# Mutating a minibinder against a COX6B domain

The target is a COX6B domain-containing protein from Echinostoma caproni.

Target sequence: MTFVPNDPRFPNTNQASNCRQNFVDYFRCKKLFGDDYPPCNYFHRAYHLICPRFWVEDWEAQMEEGTYPYKF

Starting binder: GEEESEEEEIEIISLVLRFAMALAEGAKDKREVLQEFIQYLKESDSPLMRRVGAIFEEKLSGVDLDSLDGSSWFKVMESIIEDVEEIVEEEQ

Computed backbone of the complex, before any changes:
Amino acid sequence: MTFVPNDPRFPNTNQASNCRQNFVDYFRCKKLFGDDYPPCNYFHRAYHLICPRFWVEDWEAQMEEGTYPYKF
Amino acid sequence: GEEESEEEEIEIISLVLRFAMALAEGAKDKREVLQEFIQYLKESDSPLMRRVGAIFEEKLSGVDLDSLDGSSWFKVMESIIEDVEEIVEEEQ
């Protein structure tokens, strides 16, 4: 079991919040470091490991369509 | 197992990256934020996390954080991430 925080002050014990944060951070990382920065894939692996598959499929489709509501 | 090692690697590298992104996005007091992060790592129950804290101290020792621009900041963080990846692979 892991307790790596997503909170700006680092603590986070909410699995659903941790899942969403890793999804968003993948795209933040690529925005900041570039699409071709391989360590950003740690976030991709994280949200695929943590998040329910249906959430990932929905969110990825929303990102492709430009309809994902979370601003980053 | 190997799954547990992969999860720990993901967590540690994600933590480092998230910290790097927070500082890149304009943390108001980079020195204070950095010191708090290093202390958090050094106080961890994980020997691996404590080693990550040591890497931050070493790489940023003597560095004038106020003089780093965005490009040079990313270069420093890339170097730290490479070192962290290496020790995570060695330790776990």
């Amino acid at each position: 079991m892991t307790f790596v925080p997503n909170d700006p002050r680092f603590p986070n014990t909410n699995q659903a919040s941790n899942c969403r944060q890793n999804f968003v951070d993948y795209f933040r990382c690529k925005k900041l470091f570039g699409d071709d920065y391989p360590p950003c894939n740690y976030f991709h692996r994280a949200y695929h490991l943590i998040c329910p598959r249906f959430w990932v499929e929905d969110w990825e489709a929303q990102m492709e369509e430009g309809t994902y509501p979370y601003k980053f | 197992g190997e799954e547990e090692s992969e999860e720990e690697e993901i967590e540690i590298i994600s933590l480092v990256l998230r910290f790097a992104m927070a500082l890149a996005e304009g943390a108001k007091d980079k020195r204070e934020v950095l010191q708090e992060f290093i202390q958090y790592l050094k106080e961890s129950d994980s020997p691996l996390m404590r080693r990550v804290g040591a890497i931050f101290e070493e790489k940023l020792s003597g560095v004038d954080l106020d003089s780093l621009d965005g490009s040079s900041w990313f270069k420093v963080m890339e170097s730290i991430i490479e070192d962290v990846e290496e020790i995570v692979e060695e330790e776990q």

Every structure and binding outcome here is computed, not measured.

## Contacts around target Y37, P39 and F43

Q: Binder E78, on helix 4, rests against target Y37. What does E78→R do?

A: The calculation strongly disfavors it and finds no reliable binding mode. The charge is reversed, but the contacts do not explain the loss.

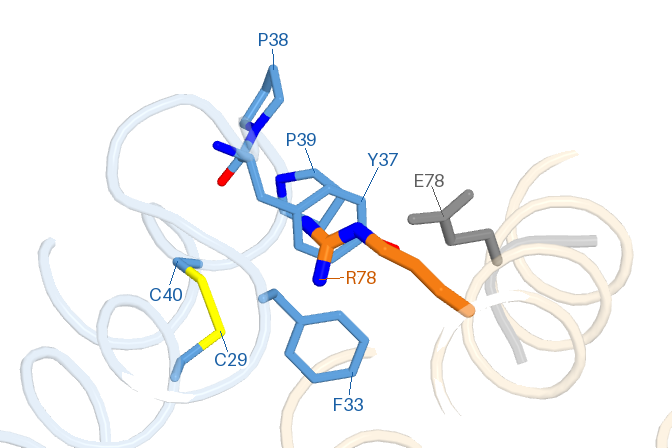
E78→R overlaid on the earlier pose near target F33 and Y37, with the old side chain gray, the new one orange and target residues blue. Here and below, any dashes link polar atoms that lie close in one sampled model; only those that persist from model to model count as bonds in the text.

Q: Binder L17, on helix 1, lies against target P39 and F43. How does L17→E fare?

A: Predicted affinity is far lower, and the docking becomes uncertain. Burying a carboxylate against these nonpolar rings is probably costly.

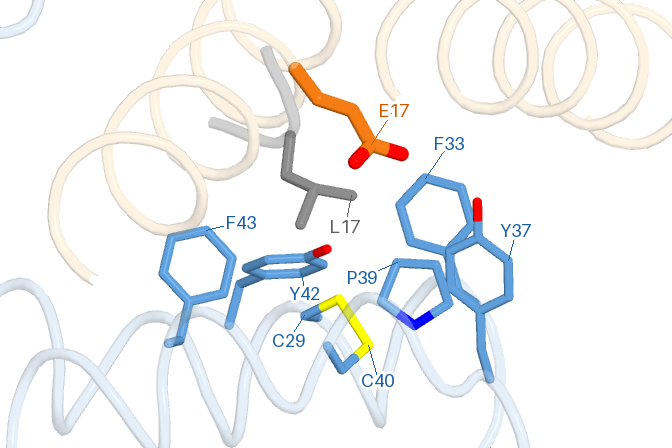
L17→E overlaid on the earlier pose near target P39 and F43.

Q: Binder I10 contacts target Y42, R45 and A46. What about I10→N?

A: It is predicted to be strongly deleterious, leaving no dependable pose. A polar amide likely covers this helical surface less well than isoleucine.

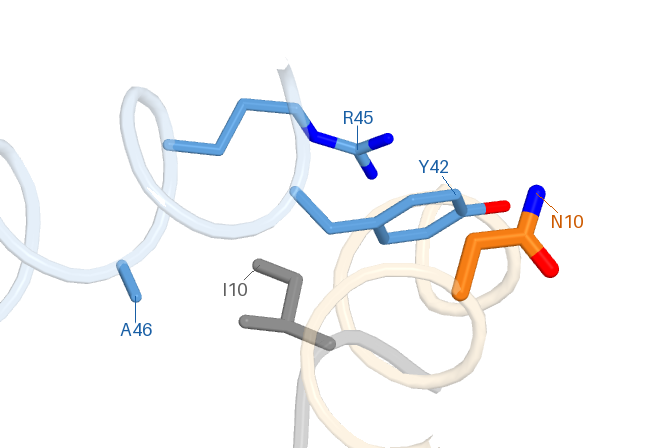
I10→N overlaid on the earlier pose near target Y42, R45 and A46.

Q: Besides I10's contacts, binder S14 and R18 meet target F43, and R18 hydrogen-bonds to N22 and forms a salt bridge with D25. What follows from I10→D/S14→W/R18→K?

A: The mutant is predicted to bind far worse, without settling into place. Charge at 10, bulk at 14 or the loss of arginine's branched hydrogen-bonding tip could each contribute.

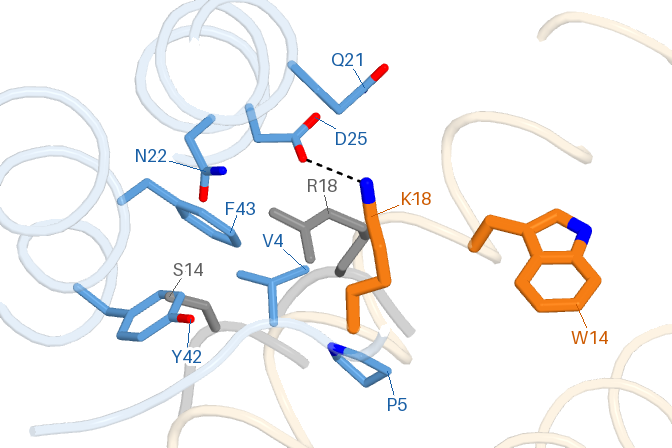
S14→W and R18→K near target N22, D25 and F43.

Q: Binder L17 meets target P39 and F43, F19 has no steady partner, and M21 touches target D25, R28, C29, L32 and F43. What does L17→F/F19→Y/M21→Q do?

A: It is heavily disfavored by the calculation, and no trustworthy complex emerges. A ring at 17 may crowd the site, or an amide at 21 may suit it poorly.

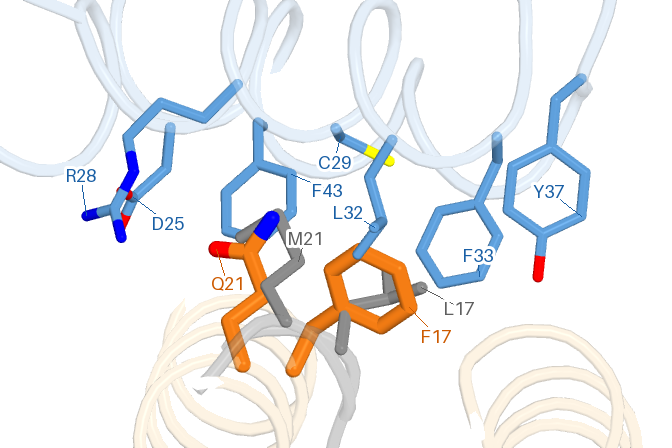
L17→F and M21→Q near target C29, L32 and F43.

Q: Binder A20 grazes target F33, Y40 makes no lasting contact, and I81 sits against target P39. How does A20→Q/Y40→M/I81→V compare?

A: It is predicted to be neutral, so the starting design stays. V81 still reaches P39, Q20 brushes F33 and Y37, and M40 finds no partner. A smaller aliphatic group seems sufficient at 81.

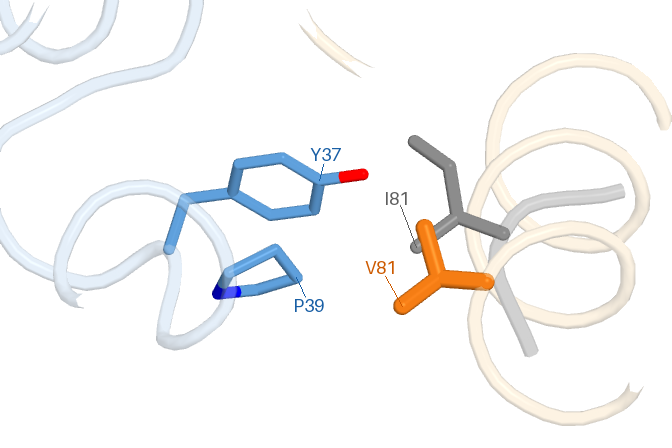
I81→V near target Y37 and P39.

Q: On helix 4, binder G70 and V88 lack steady target contacts, while E78 meets target Y37. What about G70→K/E78→R/V88→M?

A: The calculation favors it, and it becomes the best design so far. R78 only skims Y37, and neither K70 nor M88 holds a contact, so the contacts do not explain the gain. E78→R alone was strongly disfavored, which suggests its effect depends on the accompanying mutations.

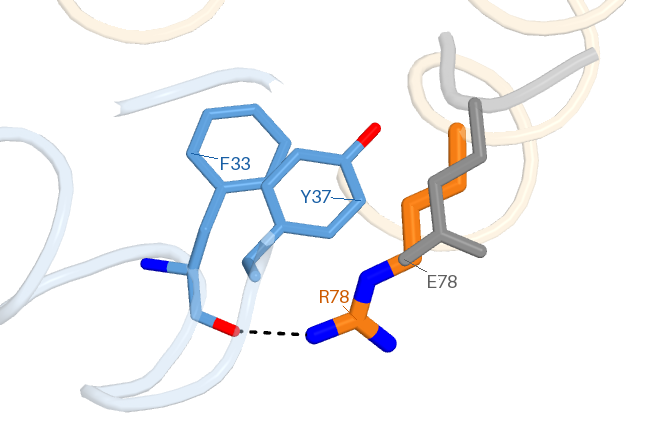
E78→R near target F33 and Y37.

## Helix 1 beside target D25 and Y42

Q: Binder R18 now lies against target Q21 and F43 while bonding to N22 and D25. What does R18→I do?

A: Predicted affinity falls sharply, with no convincing pose. Isoleucine can form neither the hydrogen bond nor the salt bridge, which probably anchor this helix.

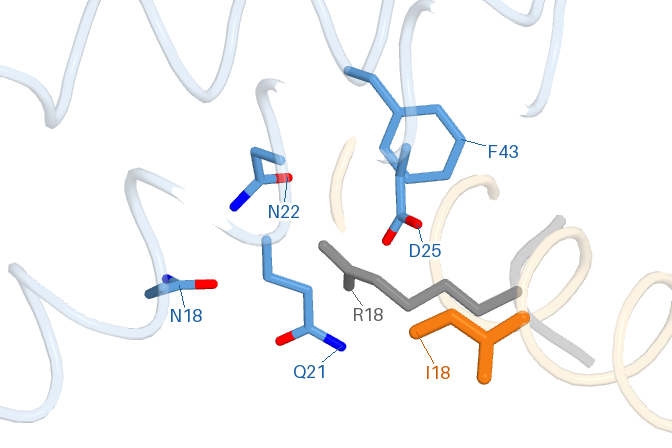
R18→I overlaid on the earlier pose near target N22, D25 and F43.

Q: Binder I13 leans on target Y42. How does I13→M fare?

A: It is predicted to be beneficial and is carried forward. M13 has the same partner, but its longer, flexible side chain may fit the aromatic ring more closely.

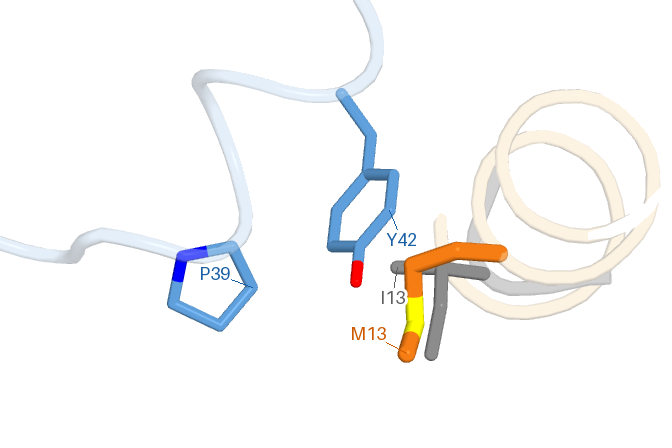
I13→M near target P39 and Y42.

## Target L32 and F33, and the periphery

Q: Binder E7 and K59 have no steady target partners, and F74 covers target L32 and F33. What follows from E7→L/K59→R/F74→L?

A: This mutant is predicted to bind better and becomes the best design so far. L74 keeps both partners, L7 grazes target L49, and R59 makes no contact. Binder A24 gains target L32, while binder E6 loses its salt bridge to R45 and L17 loses F33. Repacking around L32 may help, but no single mutation can be credited.

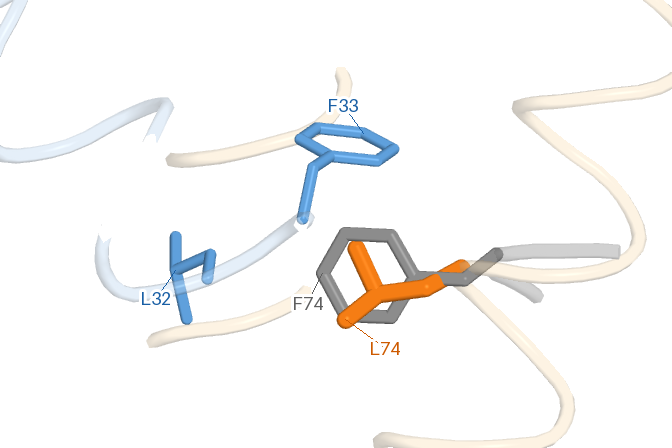
F74→L near target L32 and F33.

Q: Binder M49, on helix 3, has no lasting contact with the target. What about M49→R?

A: Predicted affinity is about the same, and the mutation is not kept. R49 also stays off the target, which likely explains this. Elsewhere, binder E6 regains target R45 and A20 loses F33.

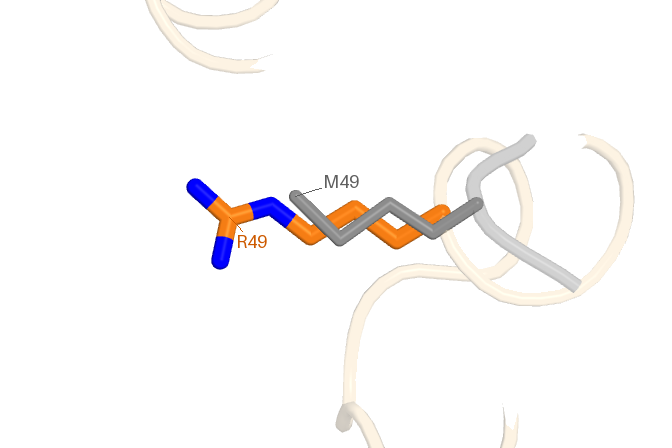
M49→R, with no target residue close enough to draw.

Q: Binder G1 and E6 lack steady contacts, and E85 brushes target P39 and Y42. What does G1→S/E6→Y/E85→D do?

A: It is predicted to be neutral and is set aside. S1 stays free, Y6 skims target R45 and L49, and binder D85 and E9 both hydrogen-bond to target Y42. Binder A20 and A24 lose their contacts with F33 and L32, possibly offsetting those bonds.

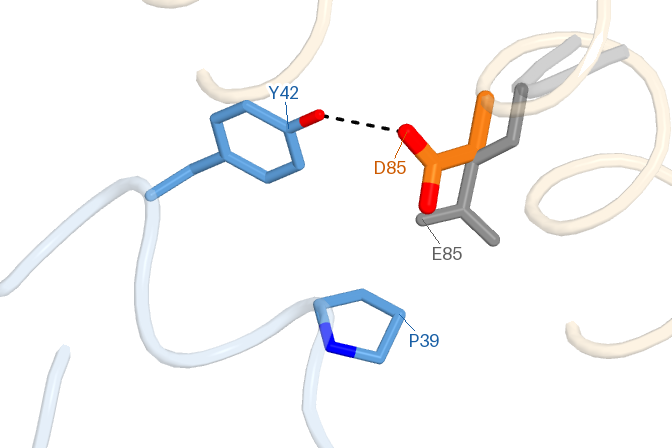
E85→D near target P39 and Y42.

Q: Binder I12 and S61 have no steady partners, while K70 now rests on target L32. How does I12→A/S61→G/K70→L compare?

A: The calculation shows no real preference, so nothing is kept. A12 and G61 make no contact, and L70 only grazes L32. Binder L17 gains target C29 and M77 gains F33, while E25 loses L32. Lysine appears dispensable at 70 here.

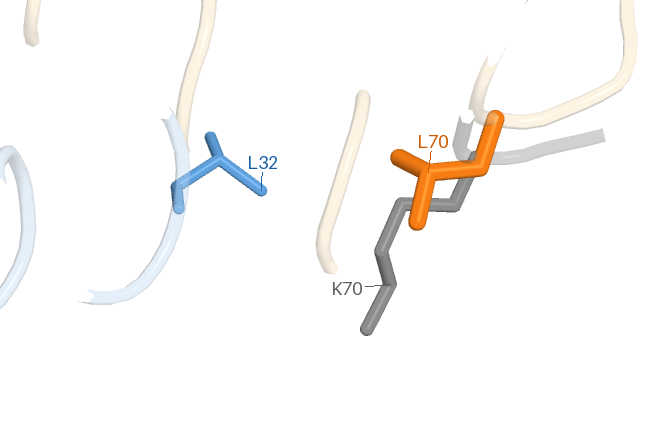
K70→L near target L32.

## Target F3 and the rim of the interface

Q: Binder S14 meets target F43, F19 meets target F3, and K70 meets target L32. What about S14→L/F19→T/K70→F?

A: The mutant is predicted to bind much worse, and its placement is unreliable. Both mutants that enlarge S14 fare badly, hinting at tight space, though each carries other changes. Losing the ring at 19 could also matter.

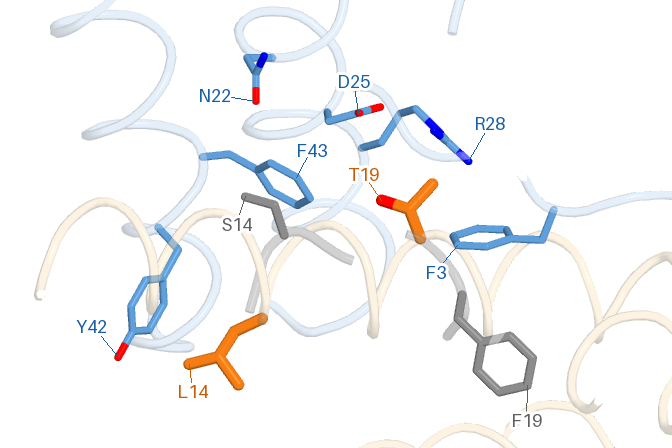
S14→L and F19→T overlaid on the earlier pose near target F3 and F43.

Q: Binder L15 touches target F3, L74 touches L32 and F33, and I81 touches Y37 and P39. What does L15→H/L74→V/I81→M do?

A: Predicted affinity hardly changes, and the mutant is not adopted. H15 leaves F3, V74 keeps both partners, and M81 keeps only P39. Binder E9 gains a hydrogen bond to target Y42 and L17 gains C29, while E25 loses L32. Positions 74 and 81 seem to accept varied nonpolar shapes.

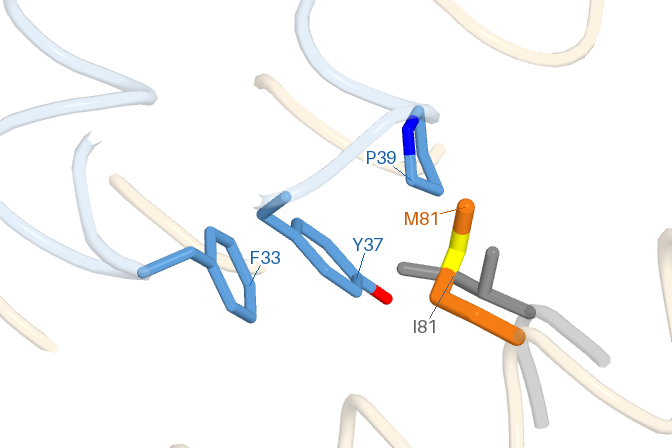
I81→M near target Y37 and P39.

Q: Binder E6 has no steady partner, A22 grazes target R28, and E36 grazes target M1. How does E6→L/A22→R/E36→K fare?

A: It is predicted to be neutral and is not carried forward. L6 brushes target R45, while R22 and K36 hold no contacts. Such marginal positions probably contribute little.

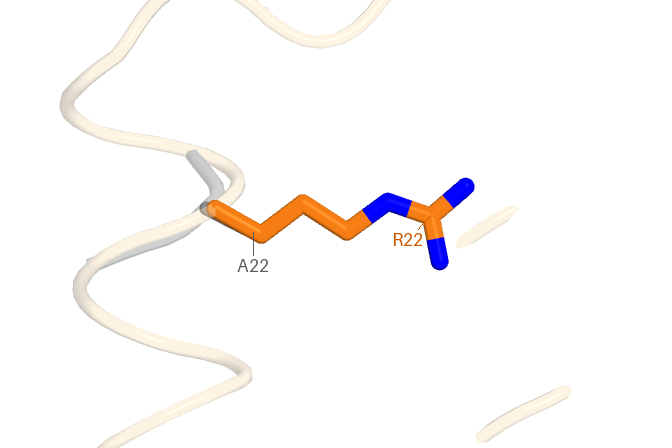
A22→R, with no target residue close enough to draw.

Q: Binder L15 lies against target F3. What follows from L15→D?

A: Predicted affinity is essentially unchanged, so L15 stays. D15 makes only glancing contact with F3, suggesting that this spot is exposed enough to tolerate a charge.

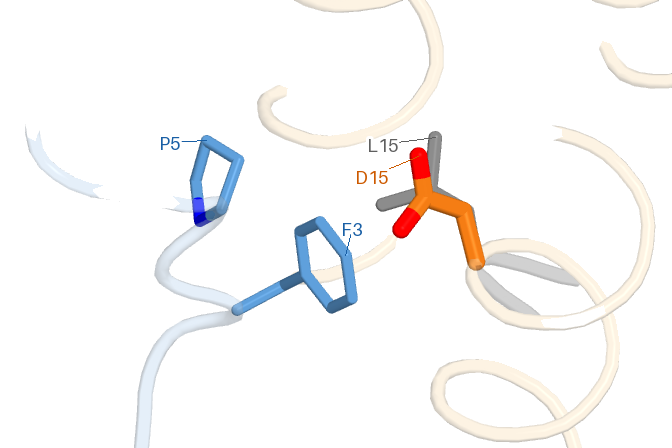
L15→D near target F3 and P5.

## The whole interface

The best design overall carries E7→L/I13→M/K59→R/G70→K/F74→L/E78→R/V88→M. It is predicted to bind far better than the starting design, with a confidently modelled interface in which binder R78 contacts target F33 and Y37 and hydrogen-bonds to the F33 backbone.

Final binder: GEEESELEEIEIMSLVLRFAMALAEGAKDKREVLQEFIQYLKESDSPLMRRVGAIFEERLSGVDLDSLDKSSWLKVMRSIIEDVEEIMEEEQ

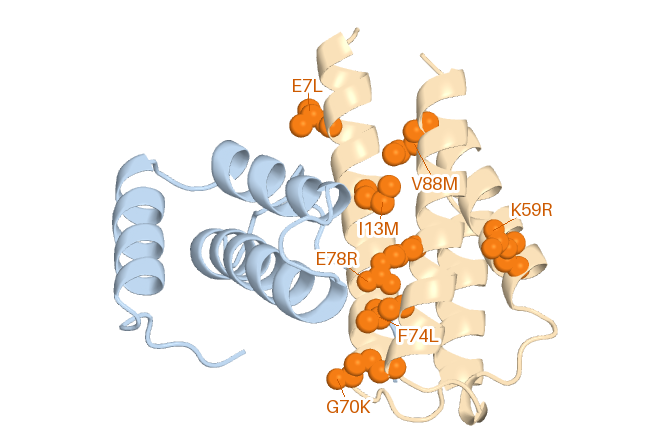
The final complex, with the target pale blue, the binder pale orange and side chains that differ from the start as orange spheres.

The predictions favor a nonpolar face on binder helix 1: I10 against target A46, methionine at 13 against Y42, and L17 against P39 and F43. Beside it, they favor arginine at 18, bonded to target N22 and D25. Binder M21 fills the site around target C29 and L32, and E25 pairs with target R28, although neither was tested alone.

On helix 4, the predictions accept several nonpolar side chains at 74, facing target L32 and F33, and at 81, facing P39. Arginine at 78 is favored in the company of K70 and M88, but not alone. Binder positions 6, 15 and 49 appear tolerant.

The predictions argue against a polar residue at 10, an acid at 17 and a nonpolar replacement for R18. With less certainty, because the evidence comes from combined mutations, they also discourage bulk at 14.